# Varying a nanobody against molybdopterin synthase sulfur carrier subunit

The target is the molybdopterin synthase sulfur carrier subunit from Eubacteriales.

Target sequence: MVGLMEKLNITVNLLGYLMWCPTGRGKEHRLEVDKGAKIADVLNKLNVPPEQIHVILKNGKNVDKNTALSEGDIITVSPVVAGG

Starting nanobody, numbered sequentially rather than by an antibody scheme: QLQLVESGGGLVQPGGSLRLSCAASGFSIGNYVMAWVRQPHGKGLEYIATIYPYSSYTYYSDSVKGRFTISRDNAKNTLYLQMNSLKPEDTAMYYCARLDSYDDEPTEYKGQGTQVTVSS

Modelled complex:
Amino acid sequence: MVGLMEKLNITVNLLGYLMWCPTGRGKEHRLEVDKGAKIADVLNKLNVPPEQIHVILKNGKNVDKNTALSEGDIITVSPVVAGG
Amino acid sequence: QLQLVESGGGLVQPGGSLRLSCAASGFSIGNYVMAWVRQPHGKGLEYIATIYPYSSYTYYSDSVKGRFTISRDNAKNTLYLQMNSLKPEDTAMYYCARLDSYDDEPTEYKGQGTQVTVSS
């Protein structure tokens, strides 16, 4: 089936109040995304407010939203919190 | 003690407007994710409008986007929902909710609700 799959399987963990993002409520989200997708594309699909994001980790490493996704990636997103 | 009290519901004709209020006590409304949630009779809950802490960022469901506006007044510790261009399908019990996370689990605190009925 290789030539027919254009999707990647990834996991997005939304921490803190980001769990209440309007689509797919909860911490852990297992998604299929198009090959070539970036973290920003997935966060937009989940309706994660960009202004409320503090840190993005890809497989435990700090990255920015324009980082490309790979099969099996685990993305963790932490929110802006009080105190600046 | 946490308390949420909704008001402002009633009977309105299609195309009409209503403004719902939610008086909060026991916490500062600006520090939490707040939402309006509605439940049509005999159906499930629908989260229709959300306002996020520490900002004015808001989100609306497709069913109400462009017609409803969520806002809060931190000095009065009150959440509002302005509802315009009302339709019969907007008929539901409307709840004010504080949306939290606890031990990595989403948690929800709702008020008693206020009924909105849209009928000609």

All structures and binding outcomes here are computed predictions, not laboratory measurements.

## Round 1: P106L

The binder's P106, in its third binding loop, rests against target W20. Changing it to leucine is expected to help, and this variant becomes the running best.

L106 keeps W20 and also reaches target M19 and R25. Nearby, binder S101 trades its contact with M19 for a hydrogen bond to the backbone of target Y17. Leucine probably covers more of this largely nonpolar patch than proline's compact ring can.

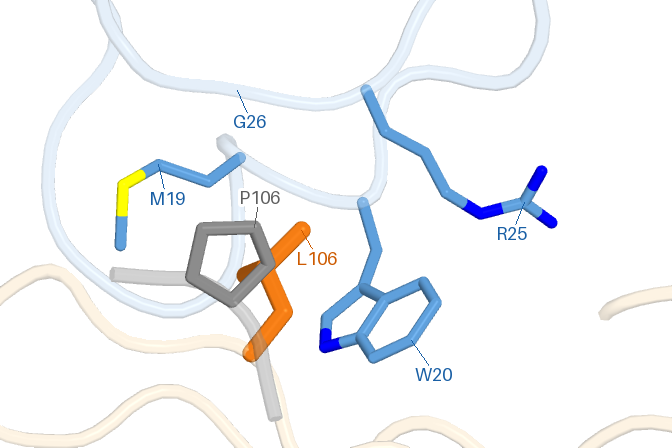
P106L, with the old side chain in gray, the new one in orange, and target M19, W20, R25 and G26 in blue. In every panel, a dashed line is a polar contact in that particular model; the text counts only contacts that most of the models share.

## Round 2: S28T/Y54F/T107K

On the binder, S28 has no lasting contact with the target, Y54 lies against target Y17, V81 and A82, and T107 only grazes target W20. The three changes are expected to make little difference, so the running best stays.

T28 remains out of contact and K107 stays at the margin. F54 keeps the tyrosine's partners and adds target V80, which suggests that the ring matters more here than the hydroxyl.

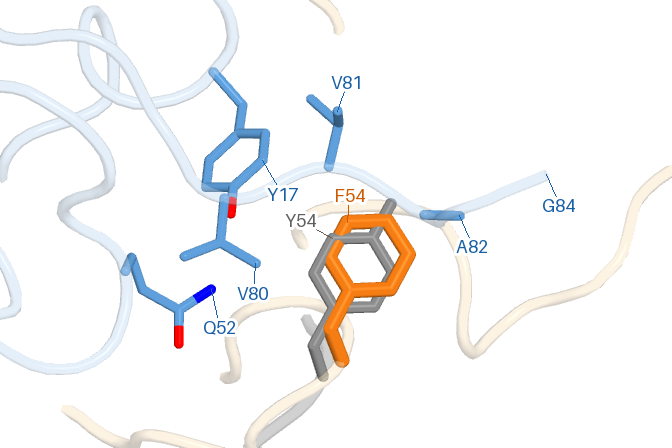
Y54F beside target Y17, Q52, V80, V81 and A82.

## Round 3: D104W

Tryptophan replaces the binder's D104, which forms a salt bridge with target K27. This is expected to hurt badly, and the aspartate stays.

W104 hardly reaches K27. The likely cost is the lost charge pair, with no substantial packing from the large ring to make up for it.

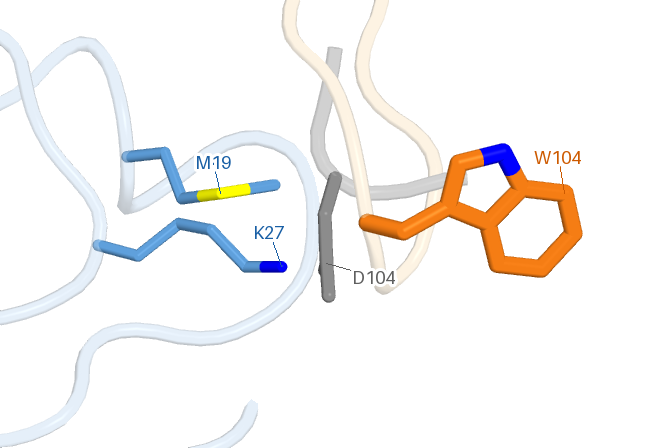
D104W with target M19 and K27.

## Round 4: Y54M/Y57L/Y59F

Three binder tyrosines change at once. Y54 touches target Y17, V81 and A82, Y57 sits on target P49 and P50, and Y59 meets target P22 and N47. The combination is expected to hurt a great deal and is dropped.

M54 makes no lasting contact, L57 keeps only P49, and F59 retains both partners. Lost packing at 54 and 57 is a plausible cause, though their effects cannot be separated.

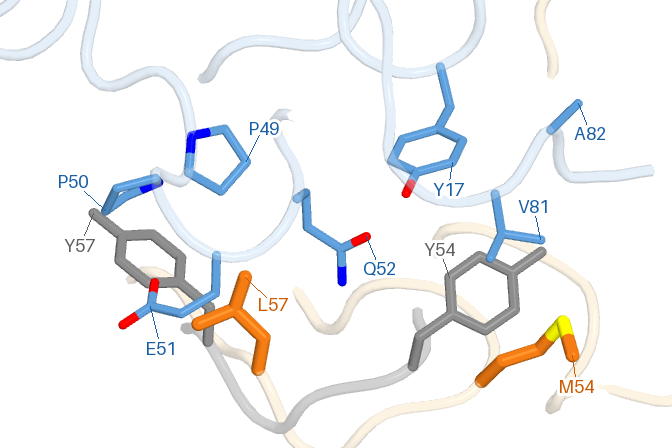
Y54M and Y57L among target Y17, P49, P50, V81 and A82.

## Round 5: S55T

The binder's S55, in the second binding loop, hydrogen bonds to target Q52. Threonine here is expected to help, and it joins L106 in the running best.

T55 preserves the hydrogen bond while settling against target E51 and Q52, and binder Y57 also comes into contact with Q52. The extra methyl group seems to add packing without sacrificing the hydroxyl's role.

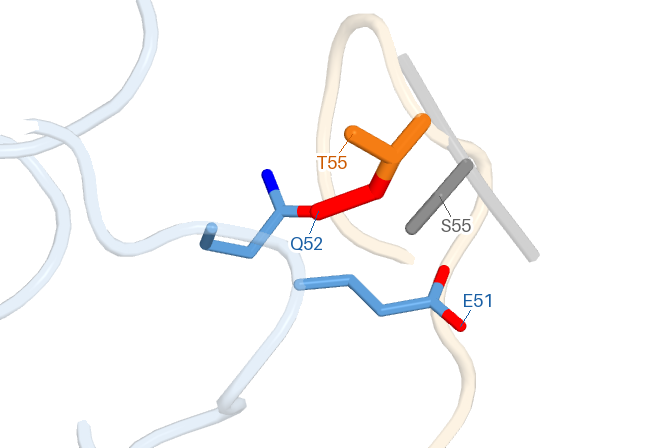
S55T next to target E51 and Q52.

## Round 6: S28T

Binder S28, which has no regular partner on the target, now changes alone. Predicted binding is about the same, and the change is not kept.

T28 finds no partner either, so the added methyl is probably too far from the interface to matter.

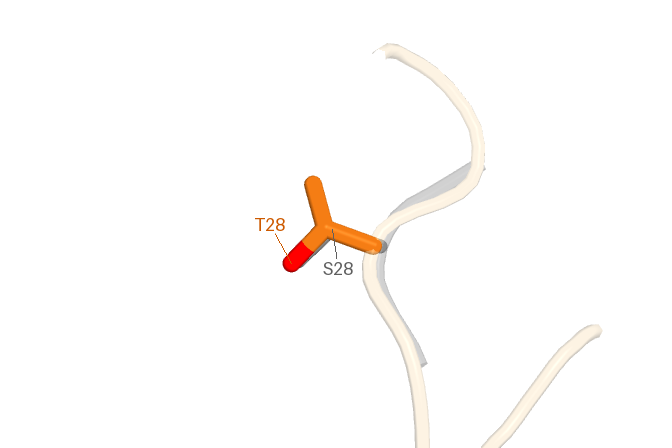
S28T, with no target residue near enough to draw.

## Round 7: P53G/Y59D/S101G

Binder P53 presses against target Y17 and uses its backbone to hydrogen bond to target Q52. Binder Y59 touches target P22 and N47, while binder S101 hydrogen bonds to the target backbone at G16 and Y17. Together, the changes are expected to hurt severely, and none is kept.

The variant cannot be placed reliably on the target, so its contacts are unknown. Two new glycines may loosen the binding loops, and aspartate may be a poor substitute for a ring lying against proline.

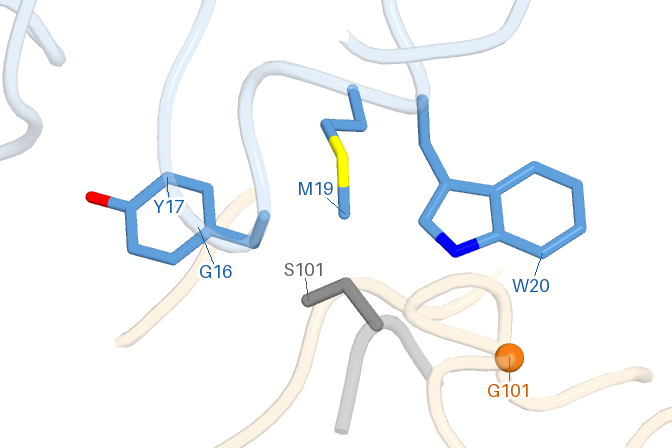
S101G, laid onto the earlier design's pose, with target G16, Y17, M19 and W20.

## Round 8: Y54T/T55N/D100S

The binder's Y54 covers target Y17 and V80 through A82, and its T55 engages target E51 and Q52. The backbone of binder D100 hydrogen bonds to target W20. This set is expected to hurt considerably, leaving the running best as it is.

T54 and N55 only brush the target, and binder Y57 loses Q52. S100 retains the backbone bond. The contacts point toward a weakened second loop, without singling out one change.

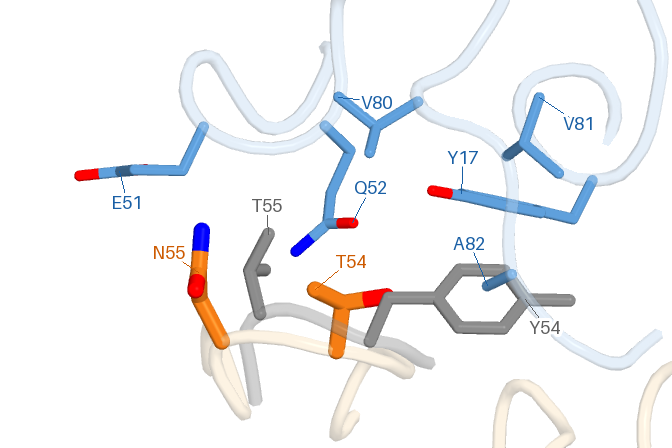
Y54T and T55N with target Y17, E51, Q52, V80, V81 and A82.

## Round 9: S101D

Aspartate replaces binder S101, which hydrogen bonds to the backbone of target G16 and Y17. The change is expected neither to help nor to hurt appreciably, so serine stays.

D101 keeps the bond to Y17 and lies against both residues. One small polar side chain can apparently stand in for another here.

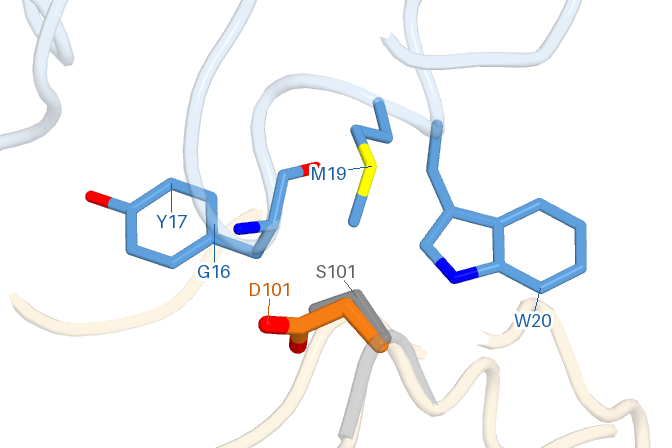
S101D near target G16, Y17, M19 and W20.

## Round 10: P53G

This round changes only binder P53, with its packing against target Y17 and its backbone bond to target Q52. Glycine is expected to hurt sharply and is not carried forward.

G53 holds neither contact. Proline restricts the backbone, whereas glycine frees it, so the ring probably both supplies a nonpolar surface and shapes the loop for the hydrogen bond. This change alone could account for much of the loss in round 7.

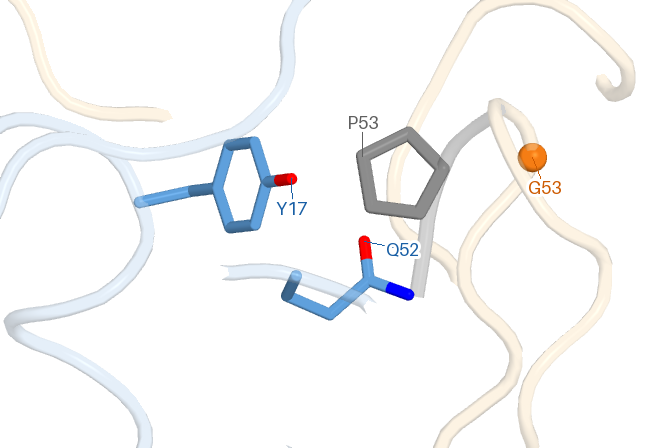
P53G with target Y17 and Q52.

## Round 11: Y52R/P53A/S101T

Binder Y52 nestles among target Y17, P49 and Q52 and hydrogen bonds to the backbone of target W20. Binder P53 also engages Y17 and Q52, and binder S101 bonds to the target backbone at G16 and Y17. Replacing all three is expected to hurt greatly, and the running best holds.

No trustworthy binding arrangement emerges. Arginine may fit poorly where a neutral aromatic ring sat, and alanine lacks proline's rigidity, but there are no contacts to confirm either idea.

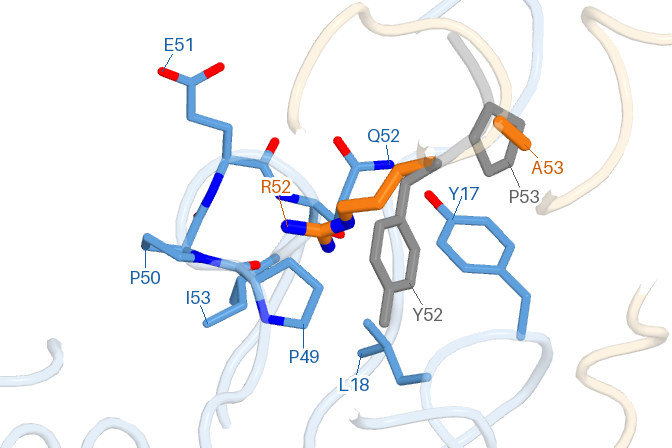
Y52R and P53A, laid onto the earlier design's pose, near target Y17, P49 and Q52.

## Round 12: Y52K/P53M/L106V

The binder's Y52 and P53, both partners of target Y17 and Q52, change alongside its L106, which spans target M19, W20 and R25. The trio is expected to hurt heavily and is set aside.

The binder's position is again uncertain. Long, flexible side chains may be poor replacements for the two rings, and valine may fall short of leucine's reach.

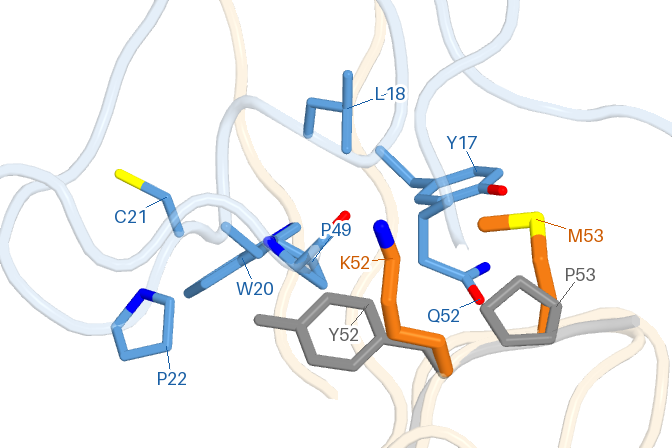
Y52K and P53M, laid onto the earlier design's pose, with target Y17, W20, P49 and Q52.

## Round 13: L106F

Phenylalanine takes the place of binder L106 against target M19, W20 and R25. It is expected to hurt a lot, so leucine remains.

F106 keeps those partners and adds target G26, so the contacts alone do not explain the result. Perhaps the broad, rigid ring fits less comfortably than leucine. Touching more of the target need not improve a design.

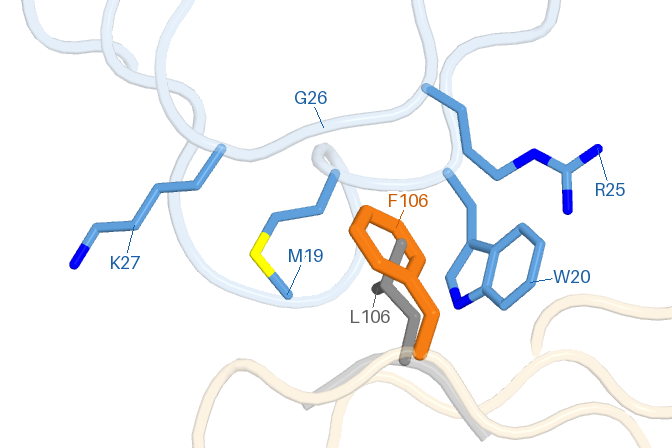
L106F beside target M19, W20, R25, G26 and K27.

## Round 14: L99V

Binder L99 leans on target W20. Shortening it to valine is expected to hurt, though less than the previous change, and the running best keeps L99.

V99 still touches W20, and binder V33 and Y47 now do too. However, binder D100 loses its backbone bond to W20, S101 its bond to target G16, and Y57 its contact with target Q52. The shorter side chain may shift how the binder sits, disturbing interactions elsewhere.

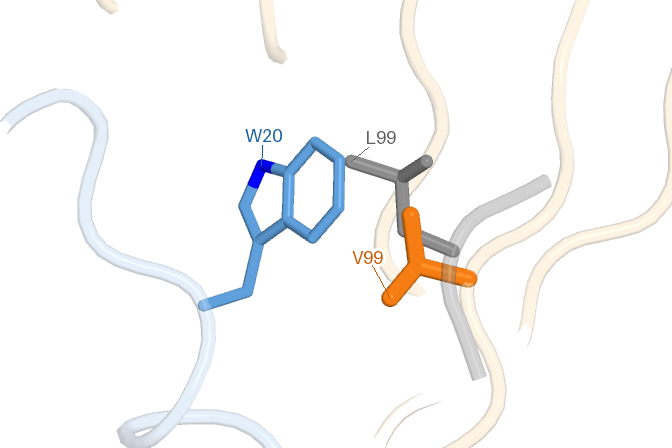
L99V against target W20.

## Round 15: I29V/Y57I/D100W

Binder I29 has no consistent target contact, Y57 lies along target P49 through Q52, and D100 contributes a backbone hydrogen bond to target W20. These changes are expected to help, and all three enter the running best.

V29 stays out of contact, while I57 retains P49 and E51. W100 keeps the backbone bond and adds packing against target Y17.

The neighbors adjust too. Binder Y52, D104 and E108 gain packing with target C21, K27 and W20, respectively. Binder Y52 and S101 lose their bonds to the target backbone at W20 and Y17, and binder Y59 leaves target P22. The new aromatic contact at 100 is an appealing explanation, but the gain belongs to the set.

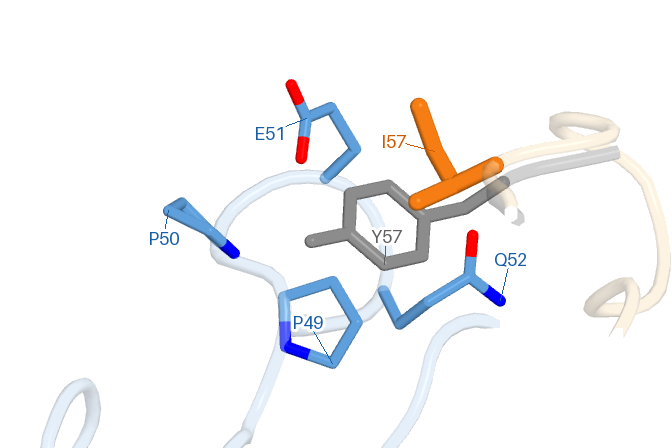
Y57I along target P49, P50, E51 and Q52.

## Round 16: Y54H/T55S/W100D

Histidine replaces binder Y54, which rests on target V80, V81 and A82. Binder T55, against target E51 and Q52, and binder W100, against target Y17, return to their starting residues. This is expected to hurt badly, and nothing is kept.

H54 reaches only A82. S55 and D100 keep their hydrogen bonds but lose the packing, and binder Y52 parts from target C21. Those bonds apparently cannot make up for so much lost contact surface.

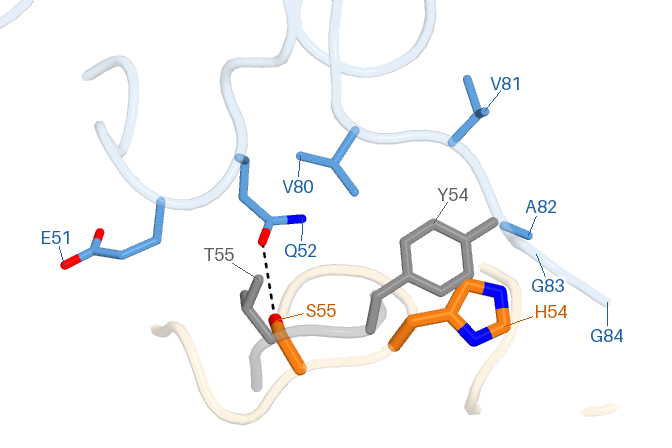
Y54H and T55S with target E51, Q52, V80, V81 and A82.

## Round 17: Y54D

Binder Y54 alone changes, putting aspartate where the ring meets target V80, V81 and A82. The swap is expected to hurt severely, so tyrosine stays.

The prediction gives no dependable placement for this variant. A short, charged side chain probably suits these nonpolar residues poorly, since it covers little surface and is costly to remove from water.

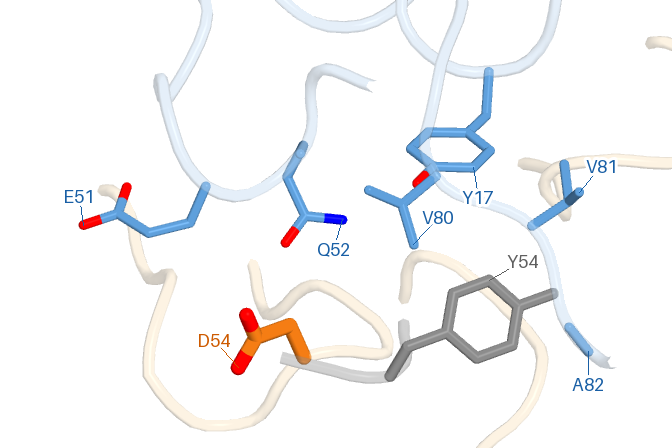
Y54D, laid onto the earlier design's pose, near target Y17, V80, V81 and A82.

## Round 18: L99F/W100I/D104Y

In the binder's third loop, L99 touches target W20, W100 meets target Y17 and bonds to W20, and D104 pairs with target K27. Changing them together is expected to hurt greatly, and the running best is unchanged.

F99 still touches W20, I100 keeps only the backbone bond, and Y104 contacts K27 without a salt bridge. Binder Y59 regains target P22, but binder Y52, S101 and E108 lose target C21, G16 and W20, respectively. The missing charge pair echoes round 3, although any of the three changes could contribute.

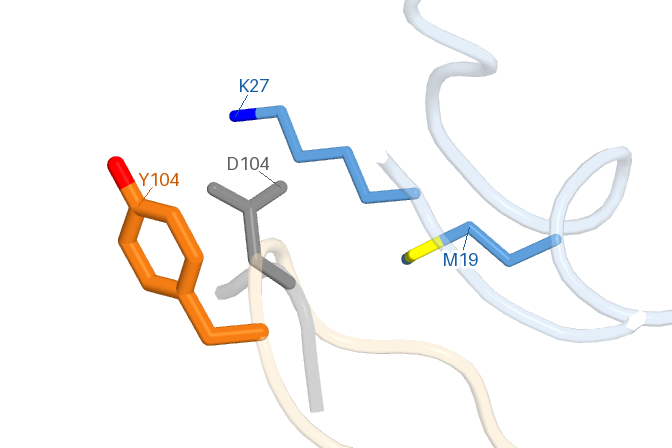
D104Y beside target M19 and K27.

## The best design and what this target wants

The best design overall comes from round 15 and carries I29V/S55T/Y57I/D100W/P106L. It is predicted to bind far better than the starting nanobody, with a confidently modelled interface.

Final sequence: QLQLVESGGGLVQPGGSLRLSCAASGFSVGNYVMAWVRQPHGKGLEYIATIYPYTSITYYSDSVKGRFTISRDNAKNTLYLQMNSLKPEDTAMYYCARLWSYDDELTEYKGQGTQVTVSS

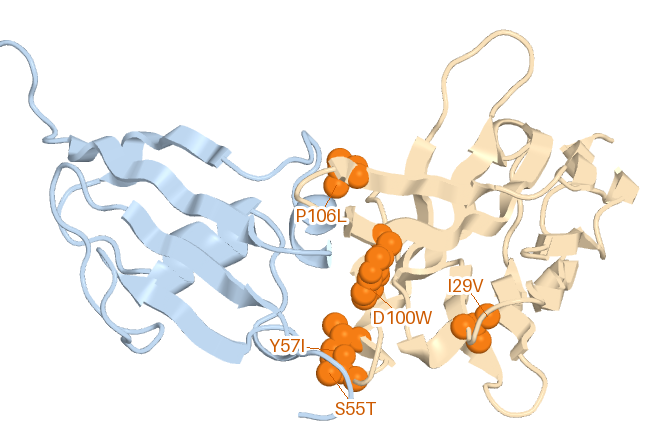
The whole final complex, with the target in pale blue, the binder in pale orange, and side chains that differ from the start as orange spheres.

The predictions favor a firmly shaped second loop, with binder Y52 and P53 against target Y17 and Q52. Binder position 54 suits tyrosine, or apparently phenylalanine, over target V80 through A82. At binder 55, threonine offers both packing and a hydrogen bond to Q52. Binder I57 and Y59 extend the interface to target P49, E51 and N47, though neither position is tested alone.

In the third loop, the predictions favor leucines at 99 and 106 around target W20, and aspartate at 104 opposite target K27. Binder 101 accepts serine or aspartate. Tryptophan at 100, against target Y17, is favored in the company of V29 and I57.

They argue against glycine at binder 53, aspartate at 54, the shorter valine at 99, the bulkier phenylalanine at 106, and trading the salt bridge at 104 for an aromatic ring. Overall, the modelled interface rewards nonpolar side chains of well-matched size, provided the loop shape and the charge pair are preserved.